Researcher: The target is a mycobacterial class-III aminotransferase family protein, possibly just one domain: MIEADGLIARAAEYGRYLRARLDELAAEFPGLVLDVRGRGLMCAFSLPTTTDRDELIRRLWQRRVIVLPSGSDSVRFRPALTVSRAEIDEAAEAVRHAVEDLA

The starting binder is a nanobody, numbered sequentially along its chain: QVQLQESGGGLVQAGGSLRLSCAASGSDRIPDMTGWYRQAPGKQRELLASIFGPDLINYADSVKDRFTISRDNAKNTVYLQINSLKPEDTAVYYCNSILQVSEYRDEEYWGQGTQVTVSS

In silico complex, binder last:
């Protein structure tokens, strides 16, 4: 019971951390990182075009960050429940680099 | 309810080729991602190739010149053609599939794996 509650609380905390890192990217790239949203560790954002979205997926894949297509213009994260803060920082930095290359 | 079945593994001499198959049942939907992974004893599972949606394909640098992923929608099957095999390619090969079932929920499915053994 308590151990299960600990994993759930940790996932919520780290989901908020991932969301905050994406909100920072939206502020830095307001024309490219759009509609940041999420529920727990499942966070998403949109790009202006499907072409931009597909290119982001490809660039992140090469940096070993897997995001999934969602609808026509969005990507979606699926980190493991055991994701570390360092892994979230690496993913956010990979997104930053990929978005810079789109600009 | 989605089930994935890998096949096509086996014992092959170095320099040979195999075609691995990942047949899906329980859904006609094209997954958001289908990926091929491998895991050798004592090593972490390695992502080799993927198809996102209908045709966005990626390969790991270590295999991009030798491996080809493809899909046959009529058979609901994803293939991995693995050429110029080396003893270091010996591993269990797995496919997986990710389908979005709601805005914030995915389901992930894995096959049982197929053994590839490359002799020198």
């Amino acid at each position: 019971m308590i151990e299960a509650d600990g994993l759930i609380a940790r996932a919520a905390e780290y989901g908020r951390y991932l969301r905050a890192r994406l909100d920072e990217l939206a502020a830095e790239f307001p024309g490219l990182v759009l509609d940041v949203r999420g529920r727990g560790l499942m966070c998403a954002f949109s790009l202006p075009t499907t072409t931009d979205r597909d290119e982001l997926i490809r660039r992140l894949w090469q940096r070993r960050v897997i995001v999934l297509p969602s609808g026509s213009d969005s990507v979606r994260f699926r980190p493991a429940l055991t994701v570390s803060r360092a892994e979230i920082d690496e993913a956010a930095e990979a997104v930053r680099h990929a978005v810079e290359d789109l600009a | 309810q989605v089930q994935l079945q890998e096949s096509g593994g086996g014992l092959v001499q170095a320099g040979g080729s195999l075609r691995l198959s990942c047949a899906a049942s329980g859904s006609d939907r094209i997954p958001d991602m289908t990926g091929w992974y491998r895991q050798a004893p004592g090593k972490q599972r390695e992502l080799l190739a993927s198809i996102f949606g209908p045709d966005l394909i990626n390969y790991a640098d270590s295999v991009k010149d030798r491996f080809t992923i493809s899909r046959d929608n009529a058979k609901n099957t994803v293939y991995l053609q693995i050429n110029s095999l080396k003893p270091e390619d010996t591993a269990v090969y797995y496919c997986n599939s990710i389908l979005q079932v709601s805005e914030y929920r995915d389901e992930e499915y894995w096959g049982q794996g197929t053994q590839v053994t490359v002799s020198s």

What is the site like?

Modeller: It spans helix, strand and loop, combining the target's hydrophobic Ile57, Trp61, Ile66 and Leu68 with several arginines. Every structure and binding outcome here is computed, not measured.

Researcher: What does changing the nanobody's Tyr104 to Phe, in CDR3, do?

Modeller: Predicted binding is unchanged. Tyrosine touches target Gly38 and Arg39; phenylalanine also reaches Arg37, Met42, Cys43 and Ala44, without benefit. The starting design remains the current lead.

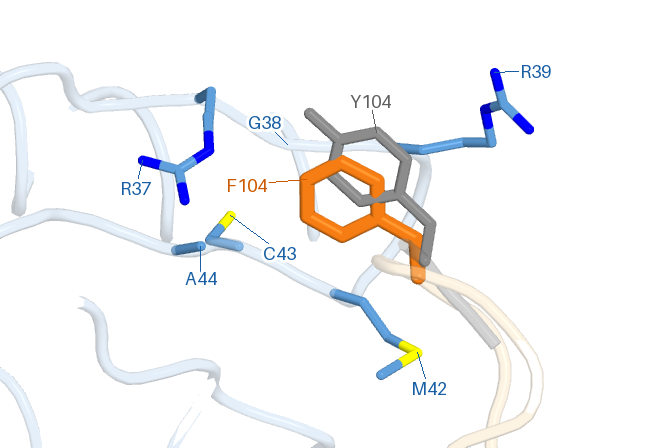
Tyr104 to Phe, with the old side chain gray, the new one orange, and target residues 37–39 and 42–44 blue. Only one of the repeated predictions is pictured each time, with dashes for its possible hydrogen bonds; a bond that most other predictions lack is treated as absent in the text.

Researcher: And Ile98 to Gln, also in CDR3?

Modeller: Again, predicted binding is unchanged. Glutamine keeps contact with target Leu68 but loses Arg78, suggesting that contact matters little. Ile98 stays.

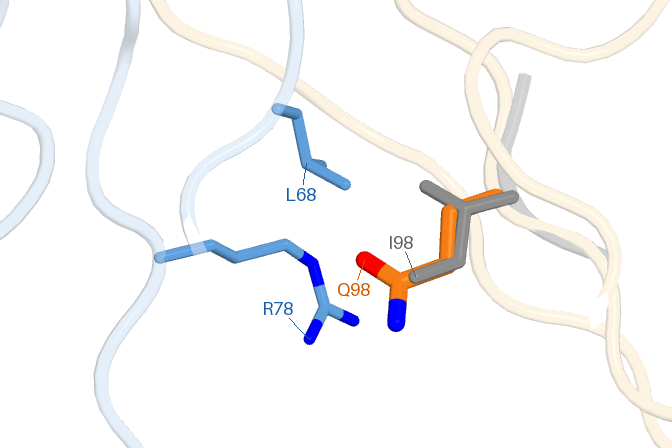
Ile98 to Gln, near target Leu68 and Arg78.

Researcher: What about Asn58 to Leu in CDR2, together with Tyr104 to Trp?

Modeller: This variant is predicted to bind better and becomes the current lead. Asparagine touches only target Trp61, whereas leucine adds Arg58. Tryptophan extends tyrosine's contacts to target Arg37, residues 42–44 and Arg76. Either replacement could be responsible, and the gain comes despite the nanobody's Asp32 losing its salt bridge to target Arg76.

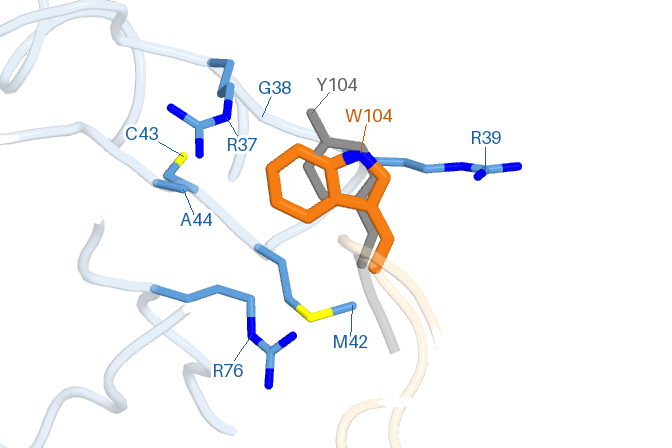
Tyr104 to Trp, with target residues 37–39, 42–44 and Arg76.

Researcher: From there, Leu56 to Phe in CDR2 and Asp106 to Ile in CDR3?

Modeller: Predicted binding is sharply reduced. Phenylalanine retains leucine's contacts with target Asp54 and Ile57 and adds Arg58. Uncharged isoleucine still touches target Arg78 but forfeits aspartate's salt bridges to Arg76 and Arg78. That is a plausible cause, though the replacements are not separated.

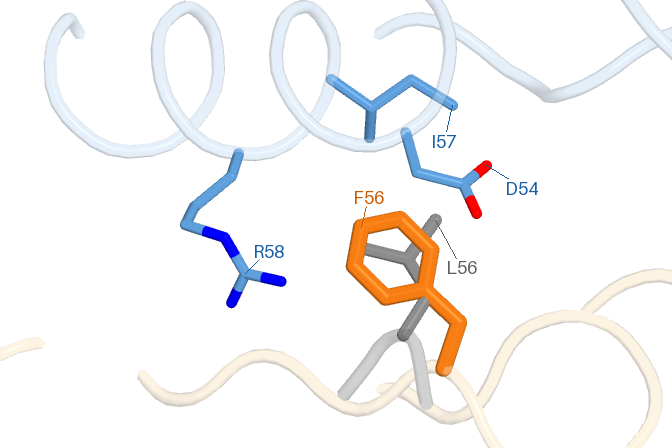
Leu56 to Phe, beside target Asp54, Ile57 and Arg58.

Researcher: How does Asp55 to Ile, in CDR2, fare?

Modeller: It leaves predicted binding unchanged, so Asp55 stays. Aspartate's backbone hydrogen bond to target Arg58 disappears, and isoleucine finds no lasting partner. That bond seems dispensable.

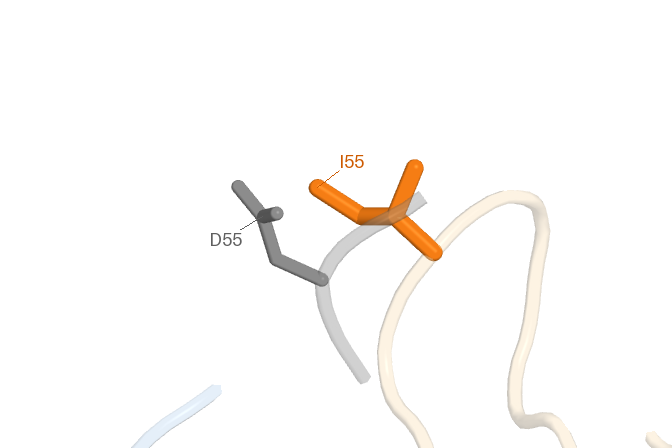
Asp55 to Ile, with no target residue near enough to draw.

Researcher: And Asp106 to Glu?

Modeller: Predicted binding is improved, making this the current lead. Glutamate preserves the salt bridges to target Arg76 and Arg78 and also rests against Arg78. Its extra methylene may let the charge sit more comfortably. The nanobody's Asp32 also regains its bridge to target Arg76.

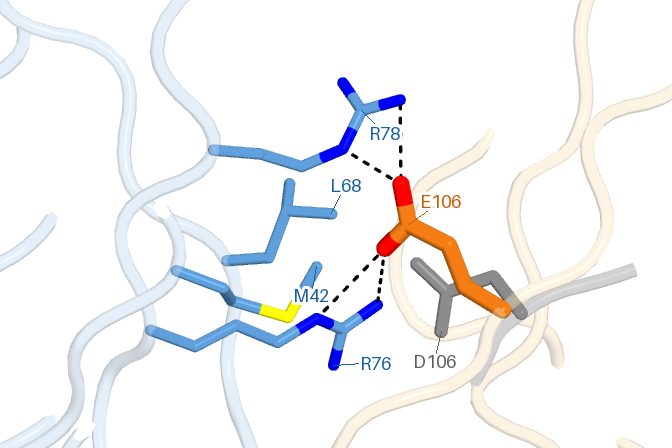
Asp106 to Glu, among target Met42, Leu68, Arg76 and Arg78.

Researcher: What happens with Leu58 to Phe?

Modeller: The variant is predicted to bind worse. Leucine lies against target Arg58 and Trp61, while phenylalanine holds no stable contact. The nanobody's Leu47 and Ser50 lose Trp61 too, suggesting the ring fits poorly and shifts this face.

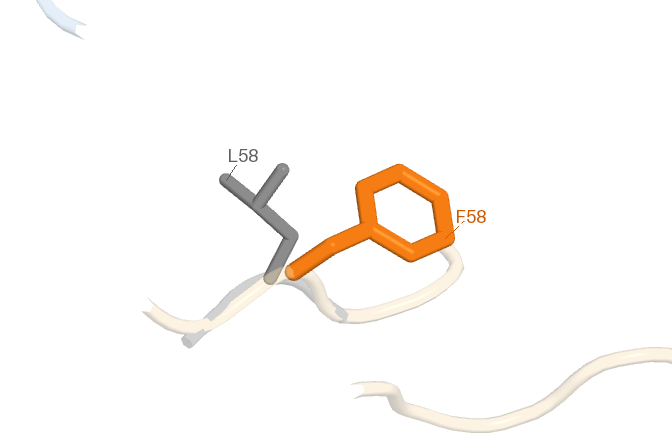
Leu58 to Phe, with the old binder overlaid on the new pose and no target residue near enough to draw.

Researcher: And Phe52 to Arg, in CDR2?

Modeller: That is predicted to weaken binding greatly. Phenylalanine covers target Ile57, Trp61, Ile66, Leu68 and Pro69; arginine keeps only Pro69. A flexible, charged side chain is probably a poor substitute for a ring on this hydrophobic patch.

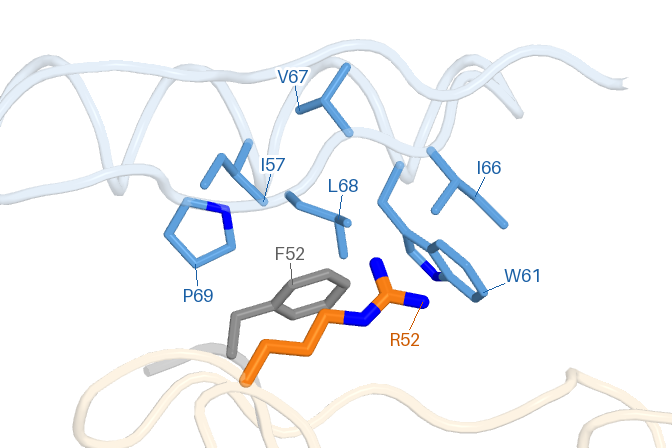
Phe52 to Arg, by target Ile57, Trp61 and residues 66–69.

Researcher: What about Gln100 to Glu with Trp104 to Asp, both in CDR3?

Modeller: Predicted binding is reduced. Glutamate keeps glutamine's hydrogen bond to target Ser70 and turns the one to Arg76 into a salt bridge. Aspartate pairs with target Arg39 but abandons tryptophan's other contacts. The new charge pairs may not repay the lost packing, though neither replacement is isolated.

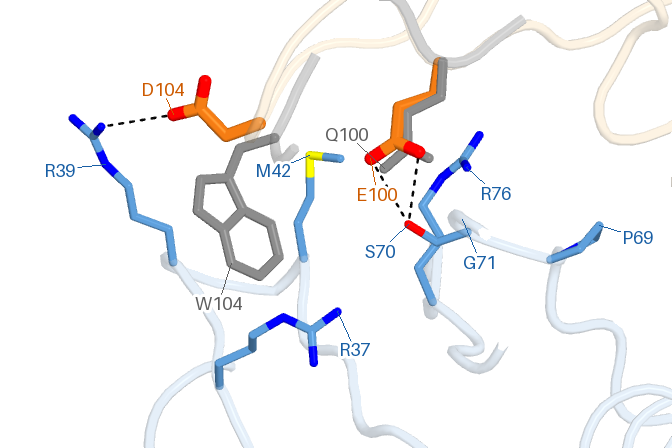
Trp104 to Asp and Gln100 to Glu, with target residues including Arg39, Ser70 and Arg76.

Researcher: And Met33 to Phe, in CDR1?

Modeller: This replacement is predicted to strengthen binding, and the variant becomes the current lead. Both side chains touch only target Leu68, so the contacts do not explain the gain. The stiffer ring may fit that leucine more snugly.

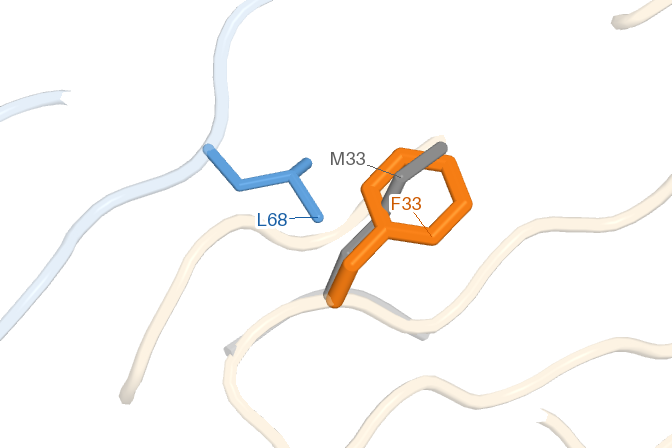
Met33 to Phe, against target Leu68.

Researcher: How about Trp104 to Leu?

Modeller: Predicted binding holds steady, and Trp104 stays. Leucine loses target Cys43 and Ala44 but still meets residues 37–39 and Met42. A medium-sized hydrophobic side chain apparently suffices.

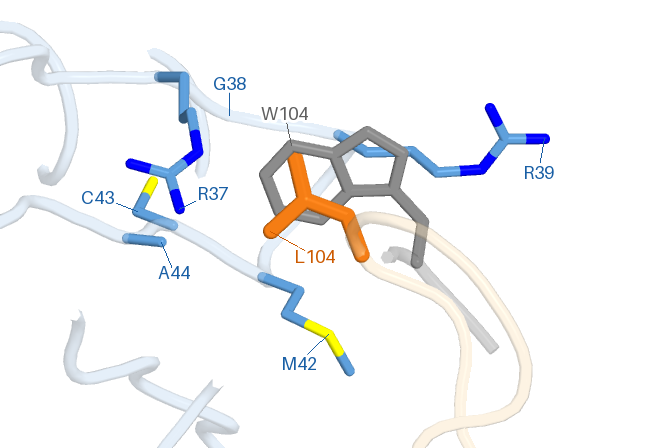
Trp104 to Leu, beside target residues 37–39 and 42–44.

Researcher: What if Leu58 goes back to Asn?

Modeller: The variant is predicted to bind much worse. Asparagine keeps target Trp61 but loses Arg58. This isolates leucine's value in the current lead, probably as a nonpolar partner for the tryptophan ring and the arginine's aliphatic stem.

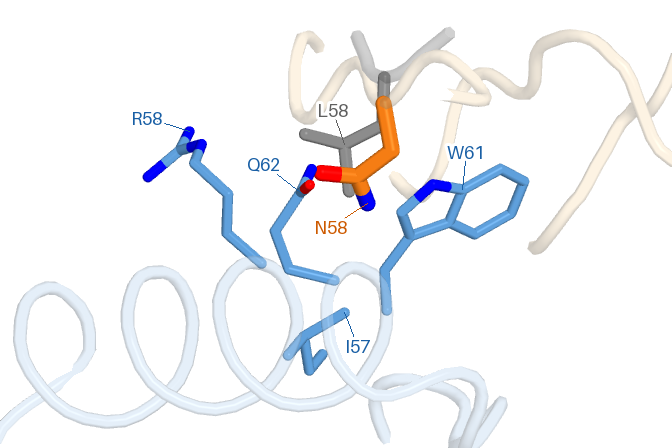
Leu58 to Asn, near target Ile57, Arg58, Trp61 and Gln62.

Researcher: And Phe33 to Ile with Ser50 to Leu, in CDR2?

Modeller: Predicted binding is greatly reduced. Isoleucine keeps target Leu68 and adds Pro69, while leucine touches Trp61 as serine does. However, the nanobody's Phe52 loses target Trp61 and Ile66, and its Asp32 loses the Arg76 bridge. Either replacement might be disturbing its neighbors.

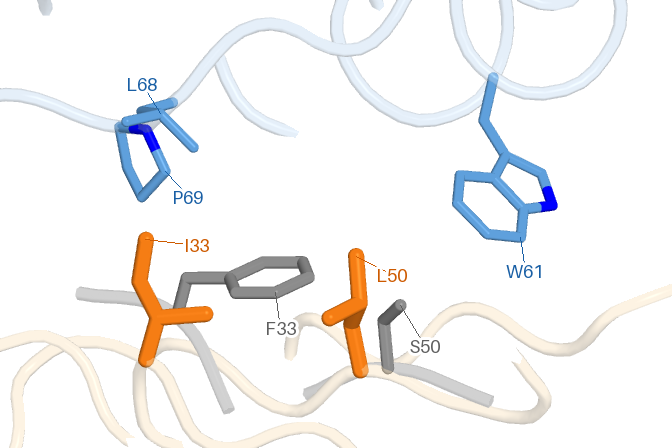
Phe33 to Ile and Ser50 to Leu, with target Trp61, Leu68 and Pro69.

Researcher: What does Asp32 to Tyr, in CDR1, do?

Modeller: It is predicted to weaken binding substantially. Tyrosine trades the salt bridge with target Arg76 for contact with Pro69 and Ser70. The nanobody's Gln100 also loses its hydrogen bond to Arg76, and its Phe52 leaves target Leu68. Since an earlier lead manages without the bridge, bulk may matter alongside charge.

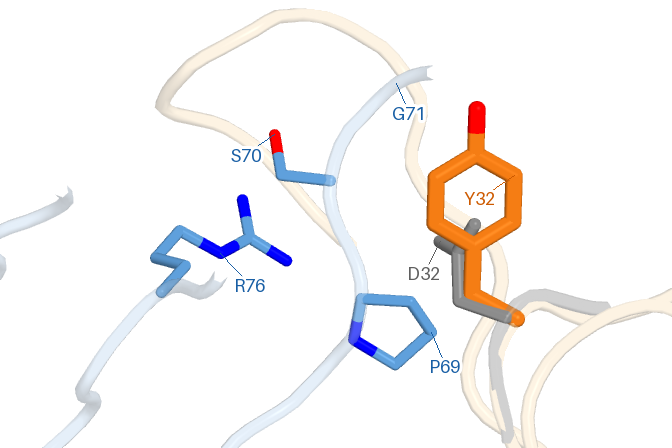
Asp32 to Tyr, by target residues 69–71 and Arg76.

Researcher: And Tyr59 to Glu, in CDR2?

Modeller: Predicted binding is unchanged, so Tyr59 stays. Tyrosine makes a backbone hydrogen bond to target Trp61, which glutamate only grazes. That bond appears to contribute little.

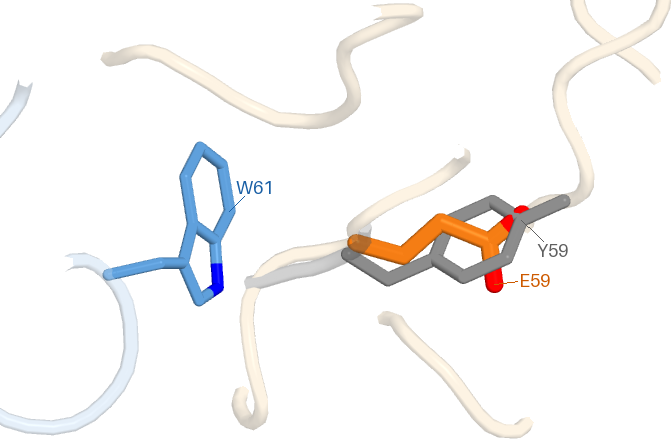
Tyr59 to Glu, near target Trp61.

Researcher: What about Asp32 to Trp, plus Glu108 to Asp in CDR3?

Modeller: This pair is predicted to bind far worse. Tryptophan meets target Leu68 and Pro69 instead of bridging to Arg76, and the nanobody's Phe33 loses Leu68. The shorter aspartate loses glutamate's bridge to target Arg78. Both replacements could contribute.

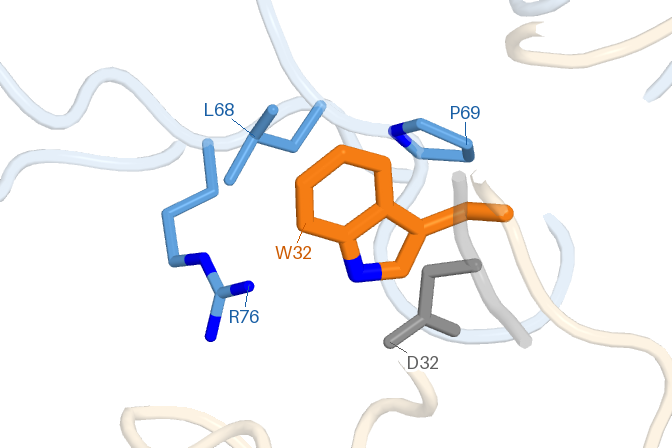
Asp32 to Trp, with target Leu68, Pro69 and Arg76.

Researcher: And Leu56 to Gly with Leu58 to Met?

Modeller: Predicted binding is steeply reduced. Glycine gives up target Asp54 and Ile57 and merely brushes Arg58, while methionine retains Arg58 and Trp61. The nanobody's Phe52 loses target Trp61 and Ile66. Removing the side chain at 56 may loosen the cluster, but methionine could share the blame.

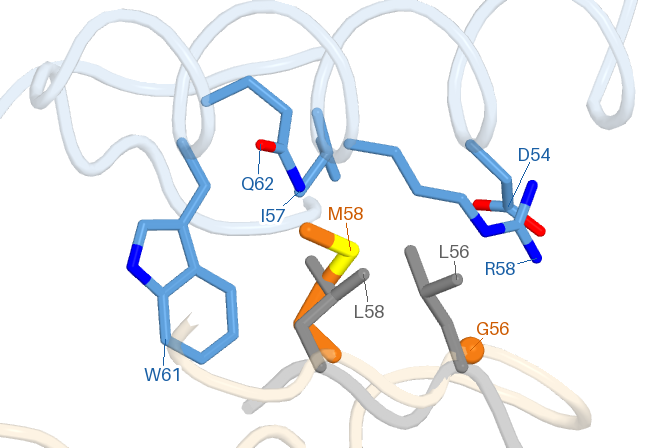
Leu56 to Gly and Leu58 to Met, with target Asp54, Ile57, Arg58, Trp61 and Gln62.

Researcher: How does Phe33 to Leu with Glu103 to Asn, in CDR3, fare?

Modeller: The combination is predicted to weaken binding considerably. Leucine still touches target Leu68, but neutral asparagine loses glutamate's salt bridge to Arg37. The nanobody's Asp32 also loses its bridge to target Arg76. Lost charge pairing or the missing ring could account for it.

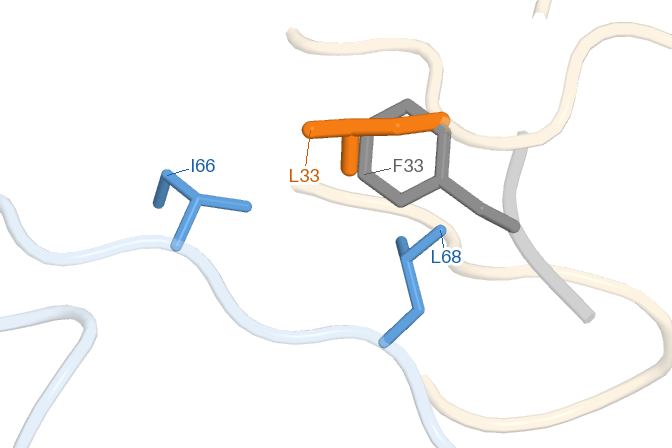
Phe33 to Leu, near target Ile66 and Leu68.

Researcher: Which design is best overall?

Modeller: The current lead, carrying Met33 to Phe, Asn58 to Leu, Tyr104 to Trp and Asp106 to Glu. It is predicted to bind far better than the starting design, with a confidently modelled interface: QVQLQESGGGLVQAGGSLRLSCAASGSDRIPDFTGWYRQAPGKQRELLASIFGPDLILYADSVKDRFTISRDNAKNTVYLQINSLKPEDTAVYYCNSILQVSEWREEEYWGQGTQVTVSS

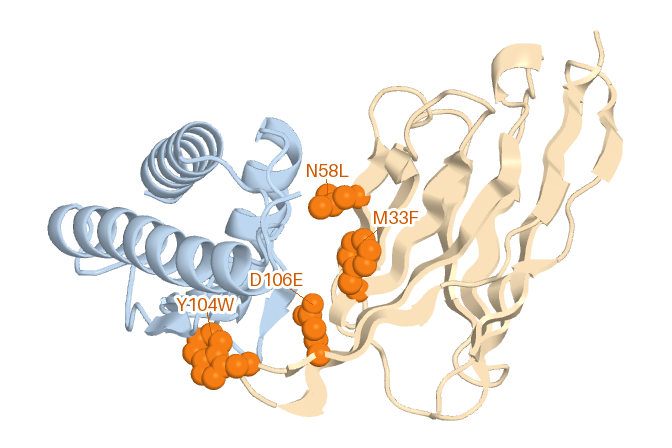
The final complex, with the target pale blue, the binder pale orange and the changed side chains as orange spheres.

Researcher: So what does this target want from a binder?

Modeller: The predictions favor hydrophobic cover beside well-placed acids. On the nanobody, that means Phe52 over the patch around target Trp61 and Ile66, Phe33 against target Leu68, and Leu58 against target Arg58 and Trp61. Position 104 accepts tryptophan or leucine.

For charge, they favor the nanobody's Asp32 facing target Arg76, and its Glu106 bridging target Arg76 and Arg78. The binder's Glu103, Glu108, Leu56 and Ser50 look worth keeping, though the evidence comes only from paired replacements. Its positions 55, 59 and 98 appear more tolerant.

The predictions argue against arginine at binder position 52, asparagine or phenylalanine at 58, large rings at 32 and, less certainly, aspartate at 104 or removing the acids that face the target's arginines.